A surface that mixes hydrophobic side chains, exposed backbone and charged groups poses a chemical problem: a binder must cover the nonpolar parts while compensating any polar groups it takes out of water. Here that surface belongs to a thioredoxin domain-containing protein from Bacillaceae, and its partner is an 88-residue minibinder. All structures and binding outcomes described come from computation, not from experiment.

Target sequence: MVKKLLGVLLLLALISYTAWQNFAPAKTEAAPPQDDLRSYEDGSEQNQDVPASGLEEGKMAPNFTLSTLDGKTVSLSSLRGKKVIVNFWATYCPPCKEEMPQMQTFHENYGKDVEVLAVNLTSQEINRNSVQKFADKYRYTFPILLDEKEEIGIKKYKVLLIPTSYFIDEQGKIQQRIEGPMTLKQMEAFAAQ

Starting binder: MKVDYELLFNAMRELRKKLKERGLAKQILLRIHSRRAIKVEGNKLTIRLPNIKDLSRRFVGVFELYEKDGEVEARLVDIYEEEAKEDD

This is the structural model for those sequences.
Amino acid sequence: MVKKLLGVLLLLALISYTAWQNFAPAKTEAAPPQDDLRSYEDGSEQNQDVPASGLEEGKMAPNFTLSTLDGKTVSLSSLRGKKVIVNFWATYCPPCKEEMPQMQTFHENYGKDVEVLAVNLTSQEINRNSVQKFADKYRYTFPILLDEKEEIGIKKYKVLLIPTSYFIDEQGKIQQRIEGPMTLKQMEAFAAQ
Amino acid sequence: MKVDYELLFNAMRELRKKLKERGLAKQILLRIHSRRAIKVEGNKLTIRLPNIKDLSRRFVGVFELYEKDGEVEARLVDIYEEEAKEDD
């Protein structure tokens, strides 16, 4: 009886571990350290023949007017006077999904001071209802904007890699471009000036 | 050879278009987290796109770079699939 009970407990532990693996992101120990990524973020010396994707810091962020998933219209130029984070993402993007809980926490804590705009690359989605299904499943409250025509993320913001995010100041200037997932600390540092 | 953003954008668009024509539309996405996905070696441009159904694999487009009228252009010359073997 004890051996069978121990076997059942081990099986249940394996099932729980497997379920946790299916819902949890990859282990952080497997991810490269930030020091190894420094040259990647700098990028200039190792990939001189391949330009940095996206727009340069210090430049005006191109204006856009997009519909939100829930039918409102948002224009970047209407947000002058407020800090803005513009995030480019897609529903099947694993690192995009990884960063969104931290974006939600930031939105809940700082949304009065910093506008978070999650711009979905809708032309890159498999079908029309992918974004709605994503929103129904995860119920994030930050605005989800729909870039349906390849105009904003791809042509205006020149996004090659997702997620890519822009920290935009009160005058509409790009203060920082982040390729790859944002951390809560990065967003908080931007909110603090 | 040096490449600009417009060349890279058009190359990625062409690669995705060819993968869609091969019935792989459900498996293609923009490269998500690494500039290592794009490599220029002489006149060869290589672009790697994740397979969103199996992240241990990726699609590879190989382009030949050439000059035409003072501009660098890219021509897709090969498409294949490989295992993602970045050091973990």
């Amino acid at each position: 009886m004890v051996k069978k009970l121990l076997g059942v407990l081990l099986l249940l532990a394996l099932i729980s571990y497997t379920a946790w693996q299916n819902f949890a992101p990859a282990k952080t120990e497997a991810a490269p350290p930030q020091d190894d990524l420094r040259s990647y973020e700098d990028g200039s010396e190792q990939n001189q023949d391949v330009p940095a994707s996206g727009l340069e810091e210090g430049k005006m962020a191109p204006n856009f007017t997009l519909s939100t998933l829930d039918g409102k219209t948002v224009s970047l130029s209407s947000l002058r006077g407020k800090k803005v984070i513009v995030n480019f993402w897609a529903t099947y993007c694993p690192p995009c999904k990884e960063e969104m809980p931290q974006m939600q926490t930031f939105h809940e804590n700082y949304g009065k001071d910093v506008e978070v705009l999650a711009v979905n690359l809708t032309s890159q989605e498999i079908n029309r209802n992918s974004v709605q299904k994503f929103a129904d499943k995860y119920r994030y409250t930050f605005p989800i904007l729909l870039d349906e025509k390849e105009e904003i993320g791809i042509k205006k913001y020149k996004v090659l890699l997702i997620p890519t995010s822009y920290f935009i100041d009160e005058q509409g200037k790009i203060q920082q471009r982040i390729e790859g997932p944002m951390t809560l600390k990065q967003m908080e540092a931007f909110a603090a000036q | 050879m040096k490449v600009d953003y417009e060349l890279l954008f058009n190359a990625m668009r062409e690669l995705r278009k060819k993968l869609k024509e091969r019935g792989l539309a459900k498996q293609i996405l923009l490269r998500i987290h690494s500039r290592r996905a794009i490599k220029v070696e002489g006149n060869k441009l290589t672009i790697r796109l994740p397979n969103i159904k199996d992240l241990s694999r990726r699609f590879v487009g190989v382009f030949e770079l050439y000059e035409k009228d003072g501009e660098v252009e890219a021509r897709l010359v090969d498409i294949y699939e490989e295992e993602a073997k970045e050091d973990d």

Initially, the binder's first helix lies against target P51, I154, K158 and L160, while a binder loop reaches target C93, Q124, I162 and E179. Each variant is compared with the parent sequence, the best design so far, and its mutations are kept only if it improves on that parent.

L30G removes a binder loop side chain that rests against target Q124. The mutation is predicted to stabilize the complex greatly and enters the parent sequence. The binder shifts, leaving glycine only grazing Q124, so the benefit may come from backbone freedom.

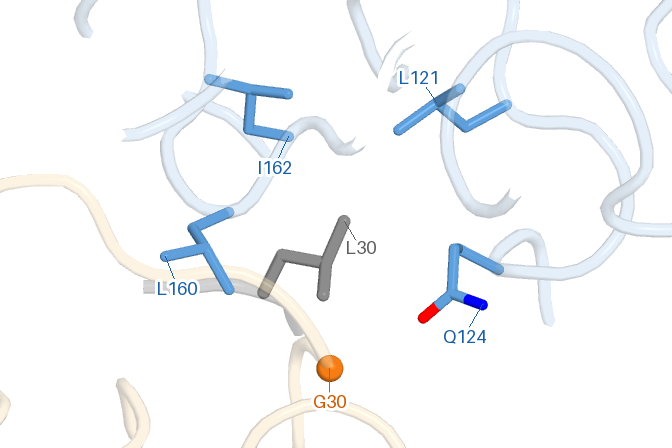
L30G, with the old side chain gray, the new residue orange, and target L121, Q124, L160 and I162 blue. Each close-up shows one of several predicted models, with close polar atoms joined by dashes; some don't hold up in repeat predictions, and the text doesn't count them.

R35Y replaces a loop arginine that hydrogen-bonds to the backbone of target V50 and P51. Strong destabilization is predicted. The binder sits differently, with tyrosine against target P95, L161, G180 and P181 and its backbone bonded to I162. These contacts apparently cannot replace arginine's polar anchoring.

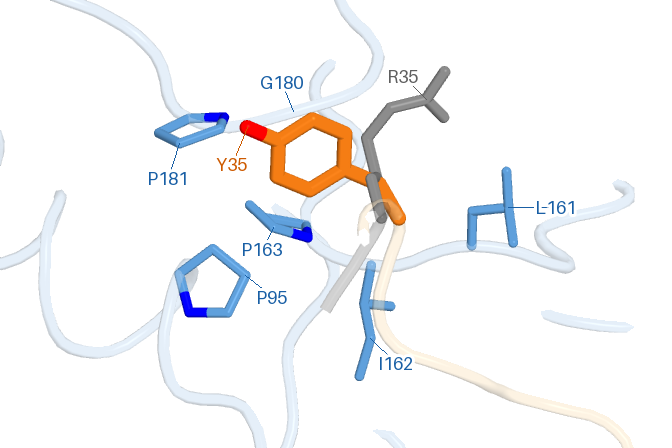
R35Y near target P95, L161 and P181, with the parent overlaid on the new pose.

G30V adds a branched side chain where glycine skims target Q124. This variant is predicted to destabilize the complex markedly. Valine meets Q124, but the binder moves and its K26 and L29 leave target I126 and I162, respectively. Valine may restrict the loop's conformation.

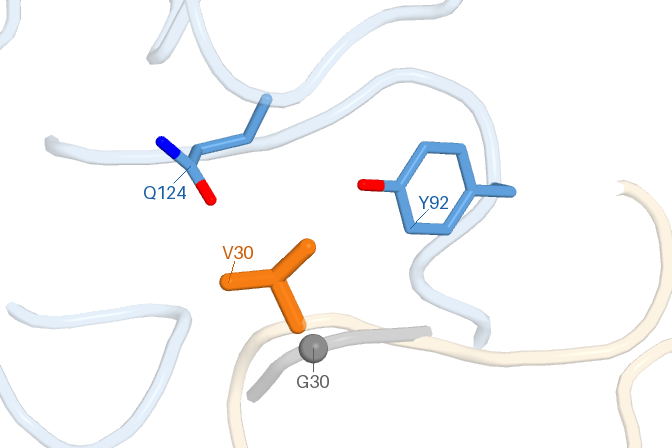
G30V near target Y92 and Q124, with the parent overlaid on the new pose.

In the first helix, L8M alters a leucine touching target P51 and L160. Predicted stability is essentially unchanged. Methionine keeps both partners, suggesting that either hydrophobic side chain fits.

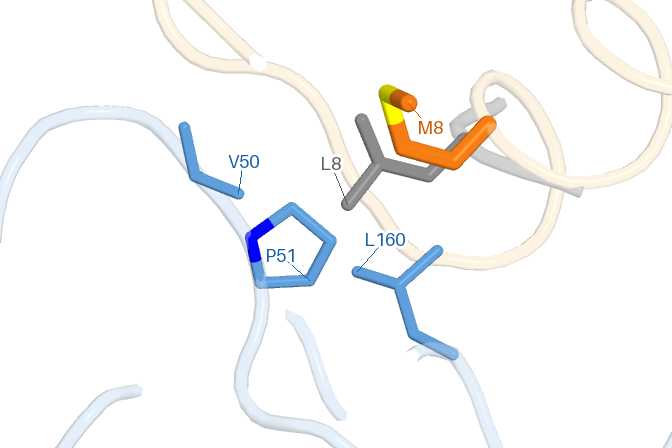
L8M beside target V50, P51 and L160.

I32R changes a loop residue that pairs its backbone with target L160 and I162 and lies against L160 and L161. The prediction is a severely destabilized complex. No reliable binding arrangement emerges, so new contacts cannot be assigned, though a charge plausibly suits these leucines poorly.

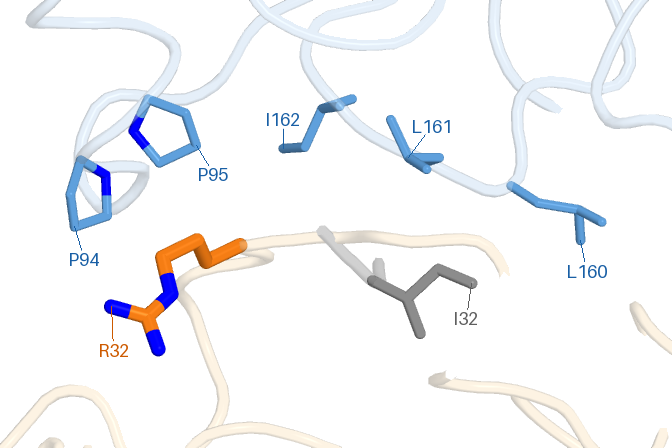
I32R placed on the parent's pose, near target L160, L161 and I162.

H33Y and S34G alter neighboring loop residues: histidine contacts target C93 and P95, while serine brushes S39 and L161. Together they are predicted to destabilize the complex strongly. Tyrosine covers target Y92 through P95 and I162, but the displaced binder loses contacts elsewhere, including that of its F9 with target I154. Either mutation could be responsible.

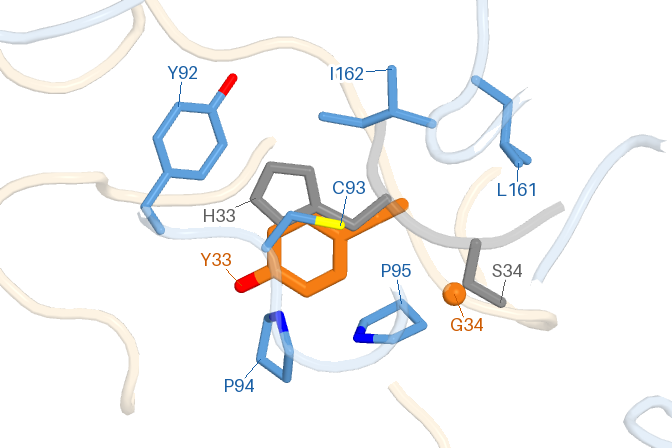
H33Y and S34G near target Y92 through P95, with the parent overlaid on the new pose.

R13H and L29Y replace a helix arginine salt-bridged to target E150 and a loop leucine touching target I162. A large predicted destabilization follows. Histidine finds no lasting partner, and tyrosine meets target Q124 as the binder shifts. The lost salt bridge may contribute, but its effect is not isolated.

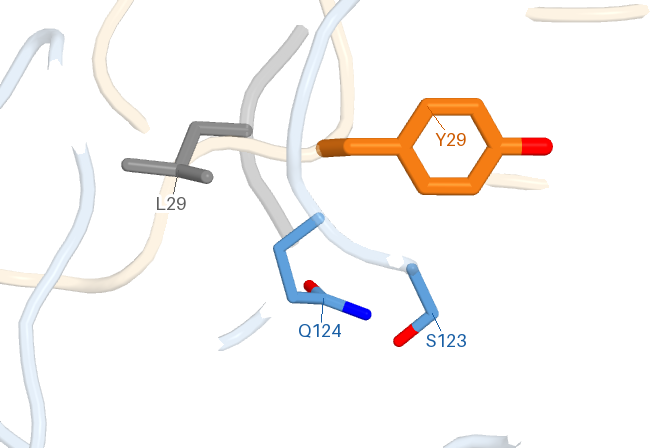
L29Y near target S123 and Q124, with the parent overlaid on the new pose.

R31V is paired with H33M. Binder R31 lies against target L121, I154, L160 and I162 and hydrogen-bonds to the V159 backbone; binder H33 touches target C93 and P95. The complex is predicted to be about as stable as before. Valine gives up target I154 and V159, while methionine adds P94, so losses and gains may offset each other.

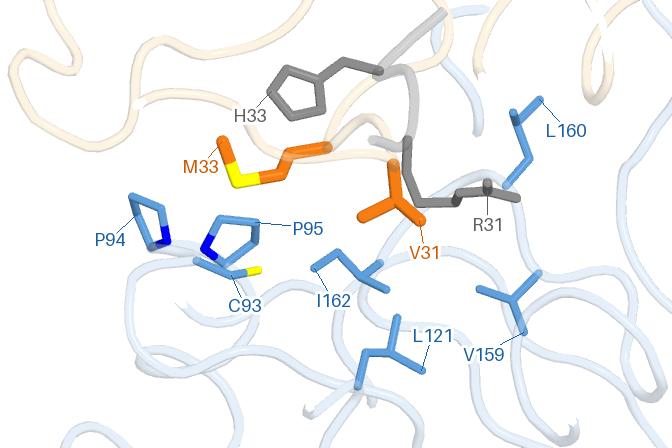
R31V and H33M among target C93, P94, P95, L121, L160 and I162.

R31H alone changes the same arginine, with its hydrophobic neighbors and backbone bond. It has little predicted effect on stability. Histidine retains the nonpolar contacts, adds target Q124 and bonds through its backbone to target Y92, suggesting that arginine's charge is dispensable here.

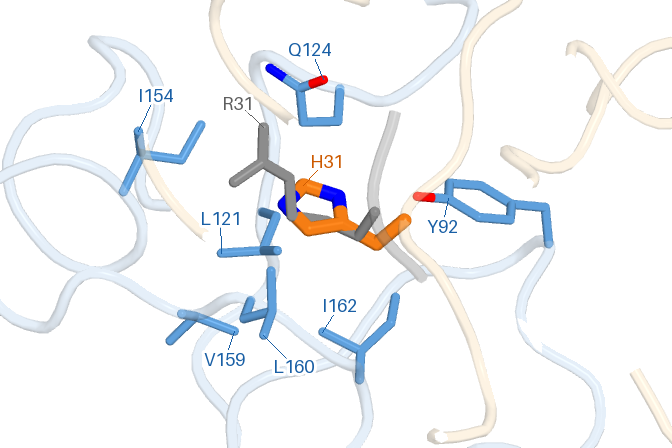
R31H among target Y92, L121, Q124, I154, L160 and I162.

L29G and H33W replace the leucine beside target I162 and the histidine over target C93 and P95. The pair is predicted to stabilize the complex, and both are carried forward. Glycine scarcely reaches target Y92, whereas tryptophan spans Y92, C93, P94 and P95. Broader ring packing, a freer loop or both could account for the gain.

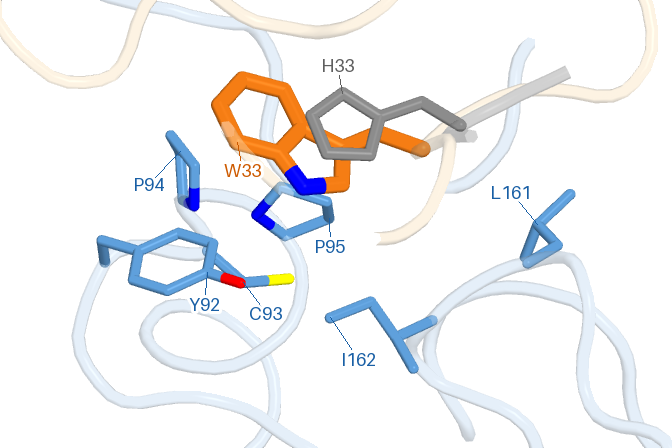
H33W beside target Y92, C93, P94 and P95.

At the binder's amino terminus, M1T and D4V change residues in marginal contact with target D49 and P51, respectively. They are predicted to destabilize the complex greatly. Threonine has no persistent partner, valine grazes target Q21, and the binder shifts. Such slight contacts do not explain so large an effect.

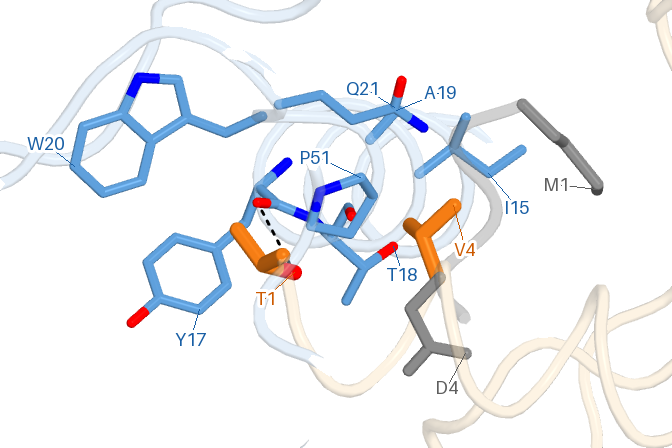
M1T and D4V with target Q21 and P51, the parent overlaid on the new pose.

R31P replaces the arginine that bonds to target V159 amid L121, I154, L160 and I162. Destabilization is predicted. Proline touches target L121, Q124 and I162 but loses I154, V159 and L160. Since histidine is tolerated, reduced packing or a constrained backbone is a likelier cause than lost charge.

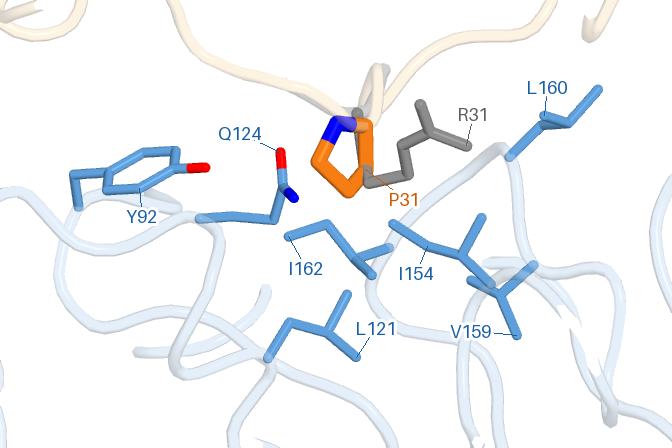
R31P among target L121, Q124, I154, V159, L160 and I162.

R31P is also combined with R35K. In this parent, binder R35 contacts target L37 and L161, bonds to the V50 and P51 backbone, and forms a salt bridge with E179. The combination is predicted to destabilize the complex. Lysine keeps only the salt bridge, and proline sits as before. The outcome resembles that of R31P alone, so lysine may cost little.

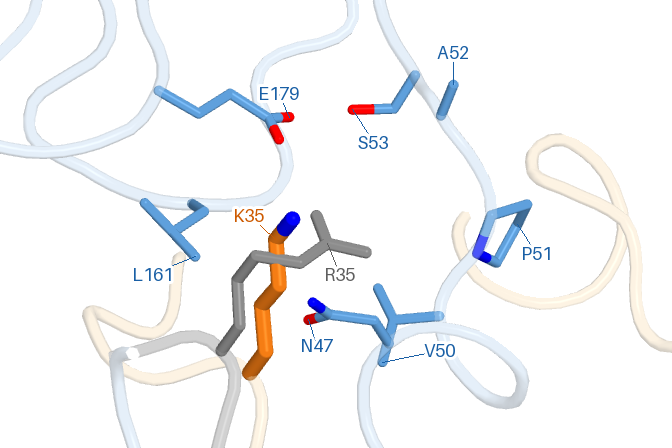
R35K near target V50, P51, L161 and E179.

G30L restores the starting leucine where the glycine backbone now bonds to target Y92. This reversal is predicted to stabilize the complex and joins the parent sequence. Leucine only brushes target Q124, and binder K26 leaves target I126, so the contacts offer no explanation. Perhaps binder G29 now supplies the flexibility that G30 once provided.

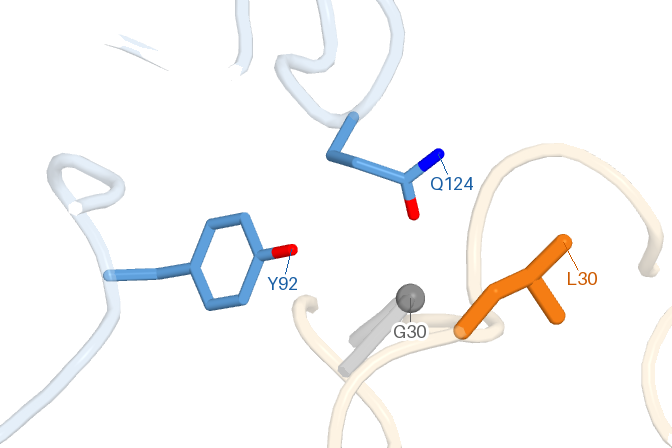
G30L beside target Y92 and Q124.

L55Y enlarges a loop residue resting on target P94. The complex is predicted to be strongly destabilized. Tyrosine retains P94 and adds a hydrogen bond to the target Y92 backbone, so the contacts leave this result unexplained.

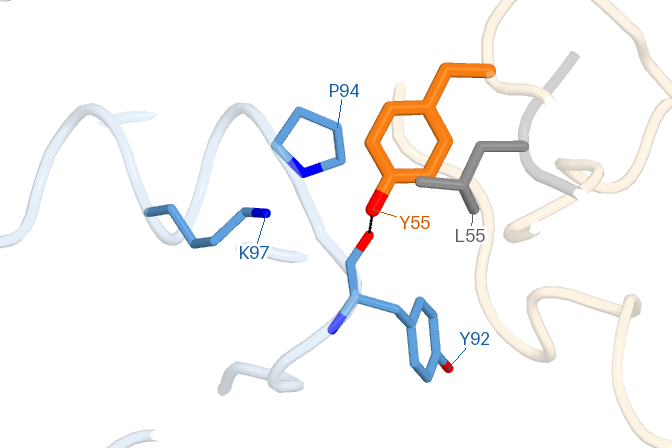
L55Y near target Y92, P94 and K97.

In the binder's first strand, I38H replaces an isoleucine set against target V50 and L160. The mutation is predicted to destabilize the complex. Histidine merely skims target D49, and the shifted binder's V3 and L8 lose their contacts with target D49 and P51. A polar ring probably fits this hydrophobic spot less well.

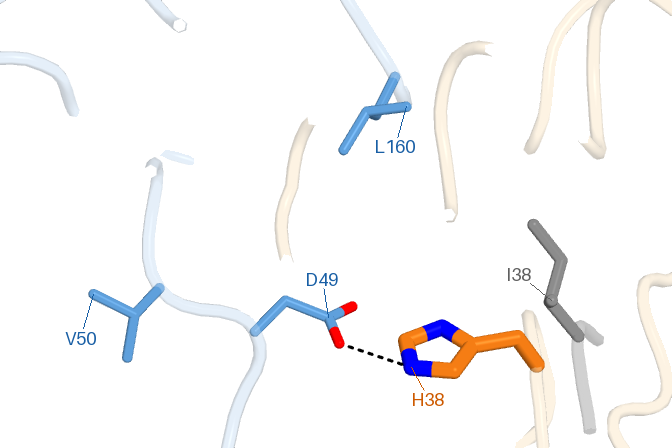
I38H near target D49, V50 and L160.

The best design overall is the parent sequence left by G30L. It differs from the start only by L29G and H33W, and is predicted to form a much more stable complex, with a confidently modelled interface.

Final binder: MKVDYELLFNAMRELRKKLKERGLAKQIGLRIWSRRAIKVEGNKLTIRLPNIKDLSRRFVGVFELYEKDGEVEARLVDIYEEEAKEDD

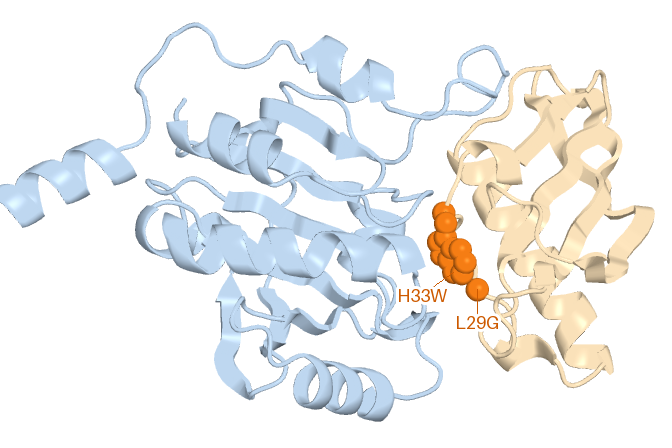
The final complex, with the target pale blue, the binder pale orange, and the L29G and H33W changes as orange spheres.

Against this target, the predictions favor hydrophobic cover around target L160, supplied by binder Y5, M12, I32 and I38, together with backbone pairing between binder I32 and target L160 and I162. Binder position 8 accepts leucine or methionine, and position 31 accepts arginine or histidine against the target's nonpolar side chains. Tryptophan at 33, covering target Y92 through P95, is favored in combination with glycine at 29, and the loop appears to do best with a single glycine across positions 29 and 30. Positive side chains at binder 13 and 35 complement target E150 and E179.

The predictions disfavor arginine at binder position 32, histidine at 38, proline at 31, tyrosine at 35 or 55, and valine at 30 next to L29. The pairs H33Y with S34G, R13H with L29Y, and M1T with D4V also fare poorly. Added contacts alone do not ensure a predicted gain, and each loop residue is best judged alongside its neighbors.